# Minibinder substitutions against a Gemella pentapeptide repeat protein

The target is a pentapeptide repeat-containing protein from unclassified Gemella, possibly a single domain of it.

Target sequence: MSQTELNEMIEKHRLWLNNEVGGVRLNLSGAYLSDADLRYANLSDANLSDANLRYANLRNADLNYANLRYVKAIAFIEYMAKDYDEKH

Starting binder sequence: SLEDFLSAVATDPDVSPEEAAEAASQVSPTVVALVVITVANLFGVEPEVEIVRDENGRPRVNVEADVSGLSDEQKREIGRRIVELLRAAARAQ

This is the structural model for those sequences.
């Protein structure tokens, strides 16, 4: 999926978290999110089961209460410090 | 549970479950969950991970993983990699 589509879904999720009209709980189950930019994203309570998060940037993202069952995430921890990852 | 998982993989004499739990306490539950998933996936394990509400409404990482198919050396390596990554993440904060 495109980064633009992802950002739109995250905005709807924000509305859902706040019980606002147009809110839709983020469901990215089985989604291909490799290399996605998720920095600072509020993904709390999201369904990410079976998602592919390889090389996604999750620096400062909030995954509290999220469903992460069977997620594939060879995410480098240094996605919180991206330039370190480029040296290795 | 996270504690049960750490007890199952932190079997290296130099990397105890207590040491792993200490490292996990230095970072957010999000980072803990991602480190566990990442290292487990490197060894072909697909854990069930959730960040749930504890009795006080605080986030807590829950892990269920079947590591019975792994050798003792693989388990030790998982434990070492998890502690390494948690400590690196704590230093990067």
């Amino acid at each position: 999926m495109s980064q633009t589509e992802l950002n739109e879904m995250i905005e709807k999720h924000r509305l859902w978290l706040n019980n606002e009209v147009g809110g839709v709980r983020l469901n990215l189950s089985g989604a291909y999110l490799s290399d996605a930019d998720l920095r600072y994203a509020n993904l709390s309570d999201a369904n990410l089961s079976d998602a592919n998060l390889r090389y996604a940037n999750l620096r400062n993202a909030d995954l509290n209460y999220a469903n992460l069952r069977y997620v594939k995430a060879i995410a480098f921890i240094e996605y919180m410090a991206k330039d370190y990852d480029e040296k290795h | 549970s996270l504690e049960d998982f750490l007890s199952a993989v932190a079997t290296d004499p130099d990397v105890s479950p207590e040491e792993a739990a200490e490292a996990a306490s230095q970072v957010s539950p999000t980072v803990v969950a991602l480190v566990v998933i990442t290292v487990a996936n490197l060894f072909g394990v697909e854990p069930e991970v959730e960040i749930v509400r504890d009795e006080n409404g605080r986030p807590r990482v829950n892990v269920e993983a079947d590591v019975s198919g792994l050798s003792d050396e693989q388990k030790r390596e998982i434990g070492r990699r998890i502690v390494e990554l948690l400590r690196a993440a704590a230093r990067a904060q």

Every structure and binding outcome described here was predicted by computation, and none was measured.

## E48A

E48A, in the binder's first strand, strengthened the modelled interaction and became the current lead. The glutamate had rested against target R69 and Y70 and hydrogen-bonded to Y70. Alanine kept the packing without the bond, while binder V35 and L85 lost touch with target I77. The bond was apparently dispensable, though these contacts did not explain the gain.

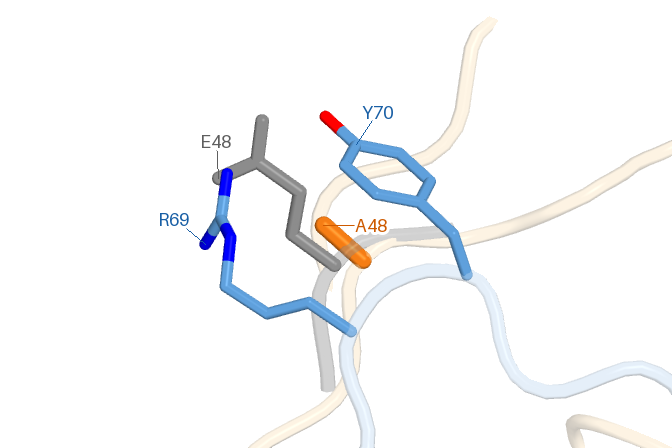
E48A near target R69 and Y70, with the old side chain gray, the new one orange and target residues blue. Throughout, dashed lines are the polar contacts of just the one model drawn; the description keeps to bonds found in a majority of the models.

## V49Q, V52Q and L85Y

With V49Q, V52Q and L85Y, the modelled interaction became much weaker, and no reliable pose emerged. Binder V49 had paired its backbone with target L68 and R69 and packed against L68, whereas V52 and L85 had only grazed the target. Polar glutamine may suit that leucine contact poorly, but no substitution was tested separately.

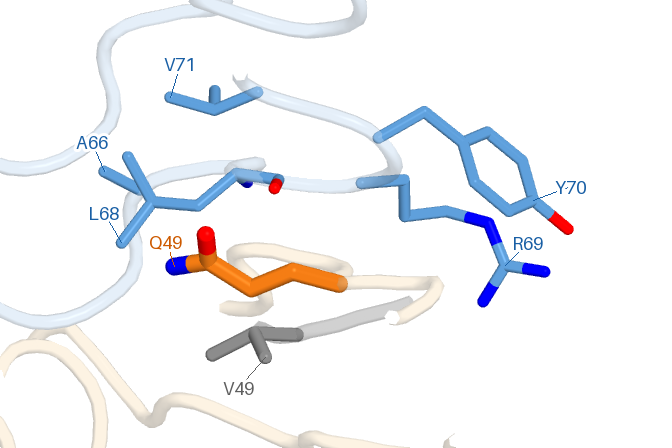
V49Q laid onto the earlier design's pose, with target A66, L68, R69, Y70 and V71.

## A92R

A92R, in the binder's fourth helix, left the modelled interaction about the same and was not kept. Arginine lay against target Y79 as alanine had, but brought a positive charge near target K82, which may have offset any benefit of its longer chain.

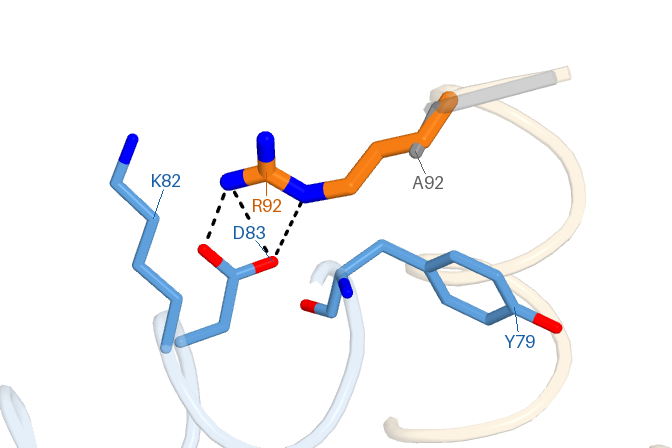
A92R with target Y79, K82 and D83.

## T30S

The modelled interaction grew stronger with T30S, which joined the current lead. Both residues, in the binder's third helix, touched target L63 and hydrogen-bonded to its backbone. Serine retains the hydroxyl, so threonine's methyl seemed unnecessary, but the unchanged contacts left the gain unexplained.

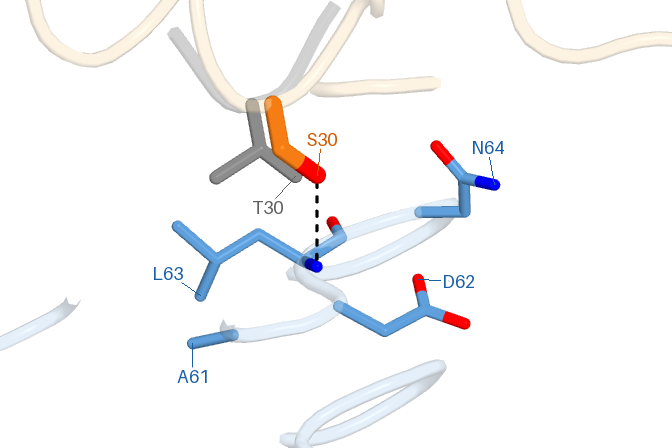
T30S with target A61, D62, L63 and N64.

## V39L, R53Y and A89I

Together, V39L, R53Y and A89I greatly weakened the modelled interaction, leaving no dependable pose. Binder R53 had formed a salt bridge with target D45 and leaned on Y65, and tyrosine cannot supply that charge. Binder A89 had touched target Y79, while V39 had no consistent partner. Crowding by the larger replacements at those positions could also have contributed.

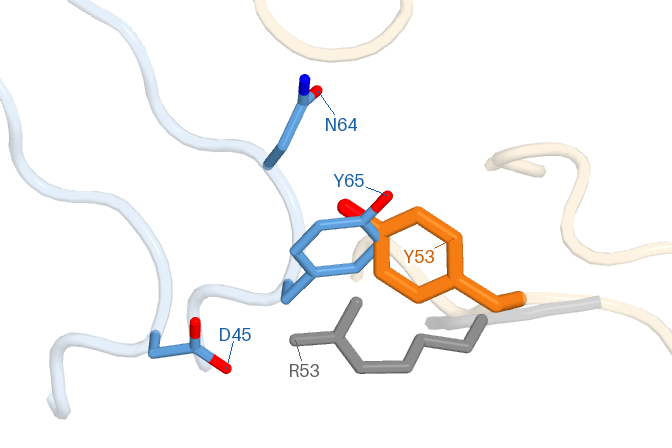
R53Y laid onto the earlier design's pose, with target D45, N64 and Y65.

## S30D, E50D and G57N

S30D, E50D and G57N gave a far weaker modelled interaction and an uncertain pose. Binder S30 had bonded to the backbone of target L63, E50 had paired with target R69, and the backbone of G57 had bonded to target Y65. Aspartate lacks serine's donor hydroxyl, and replacing glycine restricts the backbone, so several causes were plausible.

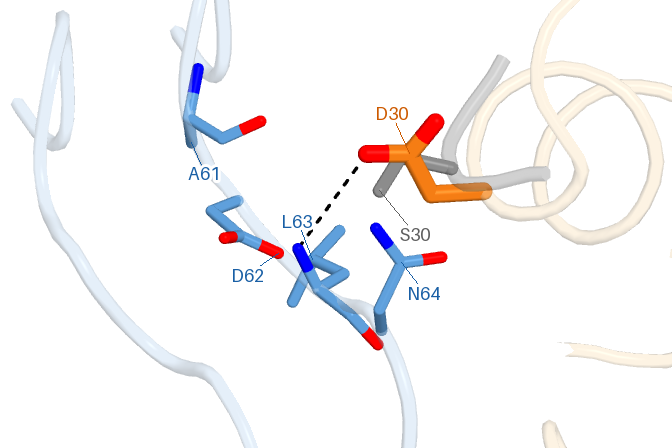
S30D with target A61, D62, L63 and N64.

## E50D

On its own, E50D made the modelled interaction weaker and was dropped. Aspartate preserved both the packing and the salt bridge with target R69. Its shorter reach from the strand may have given poorer geometry, although the contacts showed no difference.

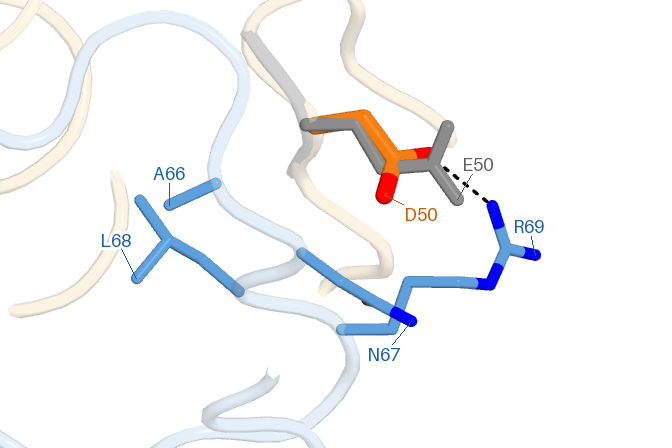
E50D with target A66, N67, L68 and R69.

## E46D

E46D, in the loop before the binder's first strand, made little difference to the modelled interaction and was not adopted. Either acid formed a salt bridge with target K72, suggesting that the loop tolerated both lengths. Elsewhere, binder L34 gained target F76 and T38 gained A73 and I77, while A89 lost target Y79.

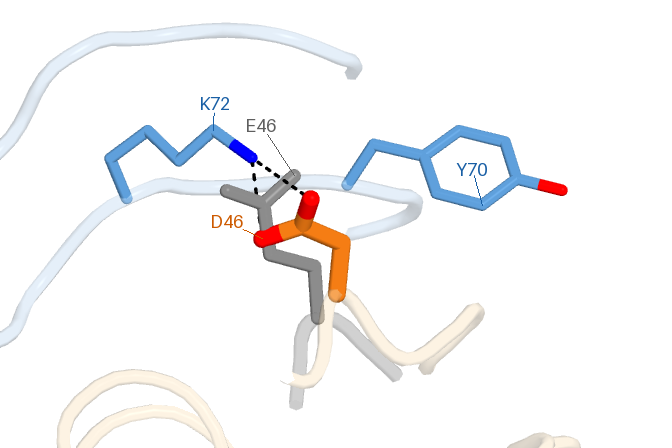
E46D with target Y70 and K72.

## N41T, E46D and P47V

Combining N41T, E46D and P47V made the modelled interaction much stronger, and all three entered the current lead. Threonine kept the asparagine's hydrogen bond to the backbone of target A73 and added packing against target R54, K72, A73 and I74. Binder D46 held its salt bridge to target K72 and now touched Y70, while V47 kept proline's backbone bond with Y70. Binder V31, L34 and V35 also settled against target F76.

Threonine's compact, branched side chain plausibly fitted this site well. Since E46D alone had been neutral, the gain probably required N41T, P47V or both, but neither was isolated.

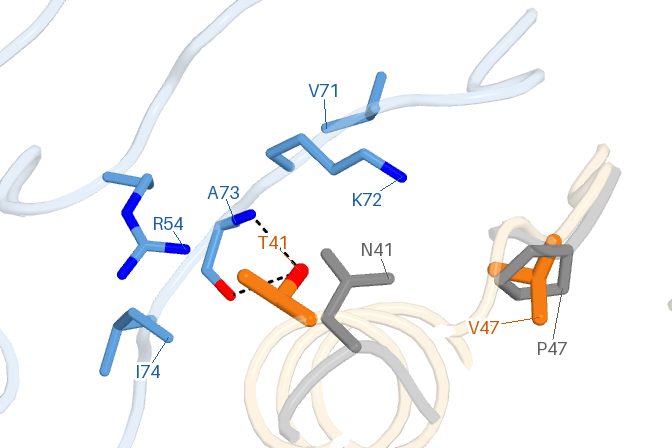
N41T and P47V with target R54, V71, K72, A73 and I74.

## T38S

T38S, in the binder's third helix, weakened the modelled interaction and was discarded. Threonine had packed against target I74 and bonded to the backbone of A75. Serine instead bonded to the backbone of target A73 and touched I77, and binder V31 lost target F76. Here the methyl may have helped seat the helix against I74.

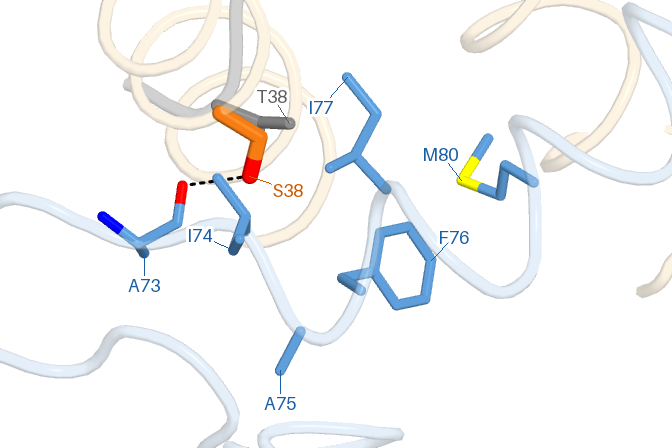
T38S with target A73, I74, A75, F76, I77 and M80.

## A48Y, A88G and A92L

The modelled interaction was far weaker after A48Y, A88G and A92L. Binder Y48 kept target R69 but lost Y70, G88 gave up most of alanine's contact with target Y79, and L92 still reached that tyrosine. Binder I51 also lost its backbone bond to target A66 and its packing on L68. A bulky ring may have disturbed the strand pairing, and glycine may have loosened the fourth helix.

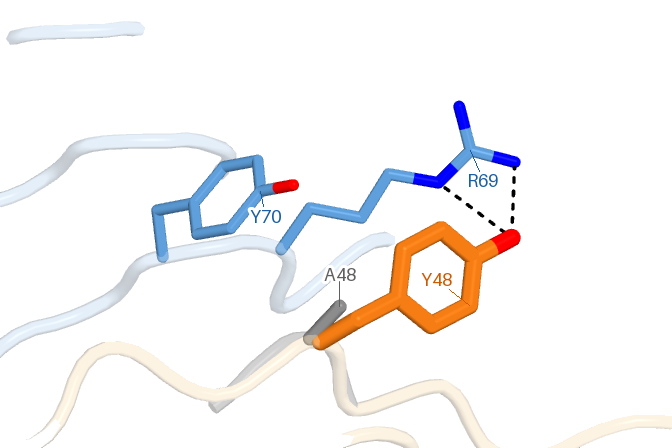
A48Y with target R69 and Y70.

## I37A, T38S and V52E

A large drop in the modelled interaction followed I37A, T38S and V52E. Binder I37 had filled a patch formed by target L68, V71, K72 and A73, whereas alanine only brushed V71 and A73. Binder S38 again traded target I74 for I77, and position 52 stayed peripheral. The drop exceeded that from T38S alone, plausibly because of the lost isoleucine bulk, though V52E could not be excluded.

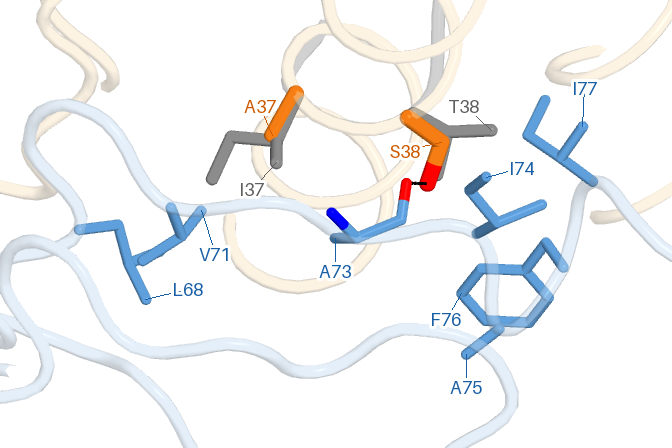
T38S and I37A with target L68, V71, A73, I74, A75, F76 and I77.

## R58E

R58E, in the binder's second strand, produced a weaker modelled interaction. Both side chains only skimmed target Y65, so local contacts offered no explanation. Binder V31 and V35 lost target F76, hinting at an indirect effect of the charge reversal.

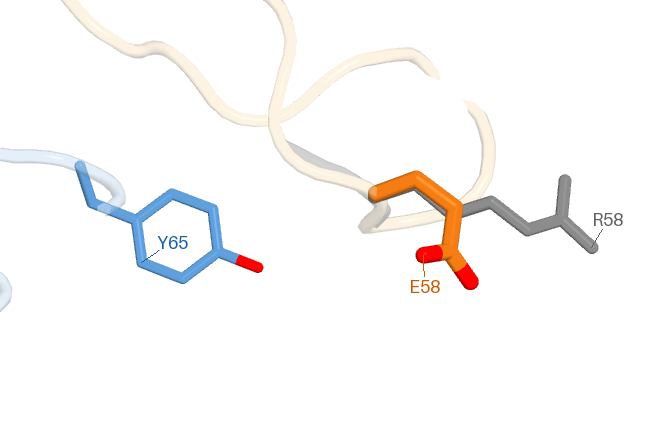
R58E with target Y65.

## L85R

Substituting L85R in the binder's fourth helix weakened the modelled interaction. Leucine had packed against target M80, while arginine made only glancing contact with target Y79 and D83. Binder V31, L34 and V35 all left target F76, and new contacts, including L34 with target I77, apparently did not compensate. A charged group probably suited this nonpolar patch poorly.

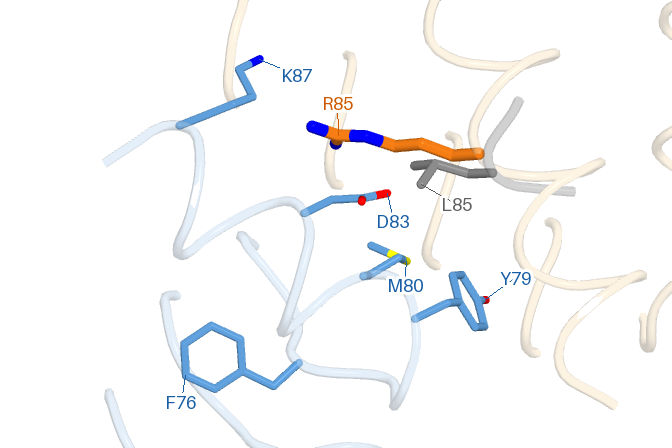
L85R with target F76, Y79, M80, D83 and K87.

## A33S, V52I and L85S

A33S, V52I and L85S also left the modelled interaction weaker. Binder positions 33 and 52 remained marginal, near target L68 and Y65 respectively. Serine at 85 scarcely reached target M80, and binder V31 and V35 lost target F76. The resemblance to L85R suggested that losing leucine mattered, although the other substitutions may have contributed.

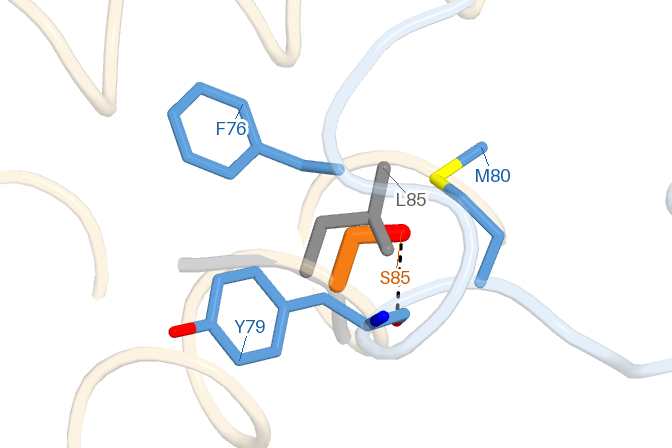
L85S with target F76, Y79 and M80.

## L34M, I51D and A88E

Under L34M, I51D and A88E, the modelled interaction weakened sharply and the pose moved. Binder M34 exchanged target L58 and F76 for L68 and M80. Binder D51 lost isoleucine's packing on target L63 and L68 and its backbone pairing with Y65 and A66, though it still hydrogen-bonded to the Y65 backbone. Binder E88 no longer lay against target Y79. Placing a charge among leucines was a plausible cause, but not an isolated one.

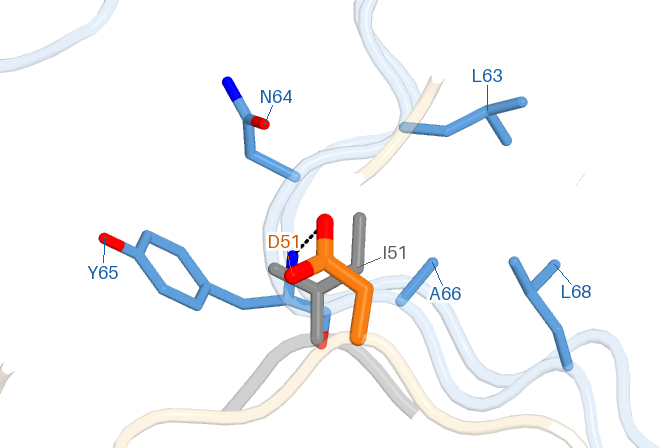
I51D with target L63, N64, Y65, A66 and L68.

## V67L

The modelled interaction was essentially unchanged by V67L, which was not retained. Neither residue in this binder loop contacted the target consistently. Binder D46 lost its packing on target Y70 at no evident cost.

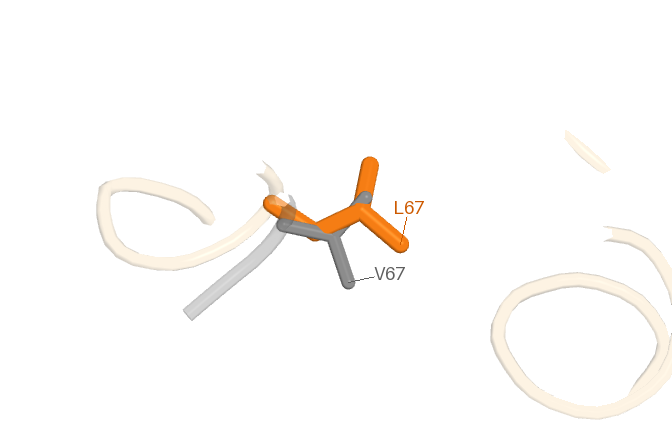
V67L, with no target residue close enough to be drawn.

## R53P

R53P, in the binder's first strand, led to a weaker modelled interaction. Proline still touched target Y65 but could not replace the salt bridge with D45. That loss probably mattered, and proline may also have strained the strand.

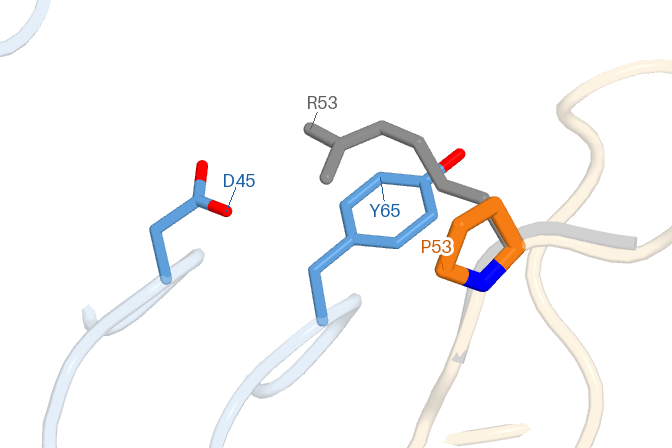
R53P with target D45 and Y65.

## A33L, L34E and I51M

With A33L, L34E and I51M, the modelled interaction was much weaker and no pose could be trusted. Binder L34 had nestled against target L58, L63 and F76, an unwelcoming setting for glutamate. Binder I51 had packed against target L63, N64 and L68, while A33 had only grazed L68. Burying a charge was a likely cost, though the effects could not be separated.

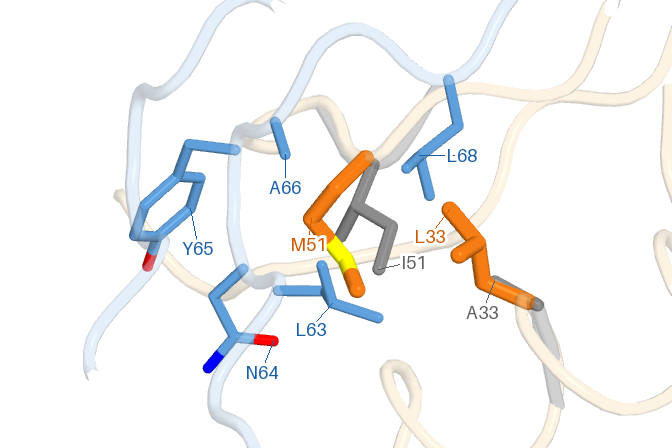
I51M and A33L laid onto the earlier design's pose, with target L63, N64, Y65, A66 and L68.

## Final design

The best design carried T30S, N41T, E46D, P47V and E48A. Its modelled interaction was far stronger than the starting binder's, and its interface was predicted with confidence.

Final binder sequence: SLEDFLSAVATDPDVSPEEAAEAASQVSPSVVALVVITVATLFGVDVAVEIVRDENGRPRVNVEADVSGLSDEQKREIGRRIVELLRAAARAQ

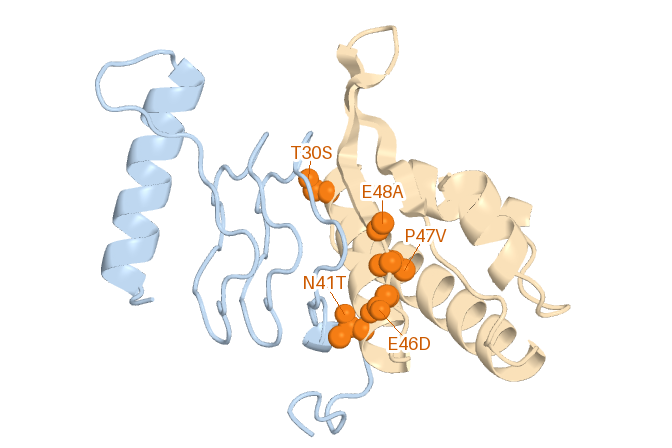
The final complex, with the target pale blue, the binder pale orange and side chains that differ from the start as orange spheres.

## What the predictions favor against this target

The predictions favored a helix and a strand lying along the target's loops. In the binder's third helix, they favored nonpolar V31, L34 and V35 around target F76, and bulky I37 against target L68 to A73. Small hydroxyl residues bonded to the target backbone, with serine preferred at binder position 30 and threonine at 38. T41 belonged to the most favorable combination.

Along the binder's first strand, the models favored small A48 and backbone pairing through branched, nonpolar V49 and I51. Binder E50 and R53 complemented target R69 and D45, and either acid at binder position 46 served target K72. In the fourth helix, leucine at 85 suited target M80.

The predictions argued against shortening binder T38 or E50, proline at 53, glutamate at 58 and arginine at 85. Charges at 34 or 51, glutamine at 49, a large ring at 48 and alanine at 37 also looked unfavorable, but were tested only in combination.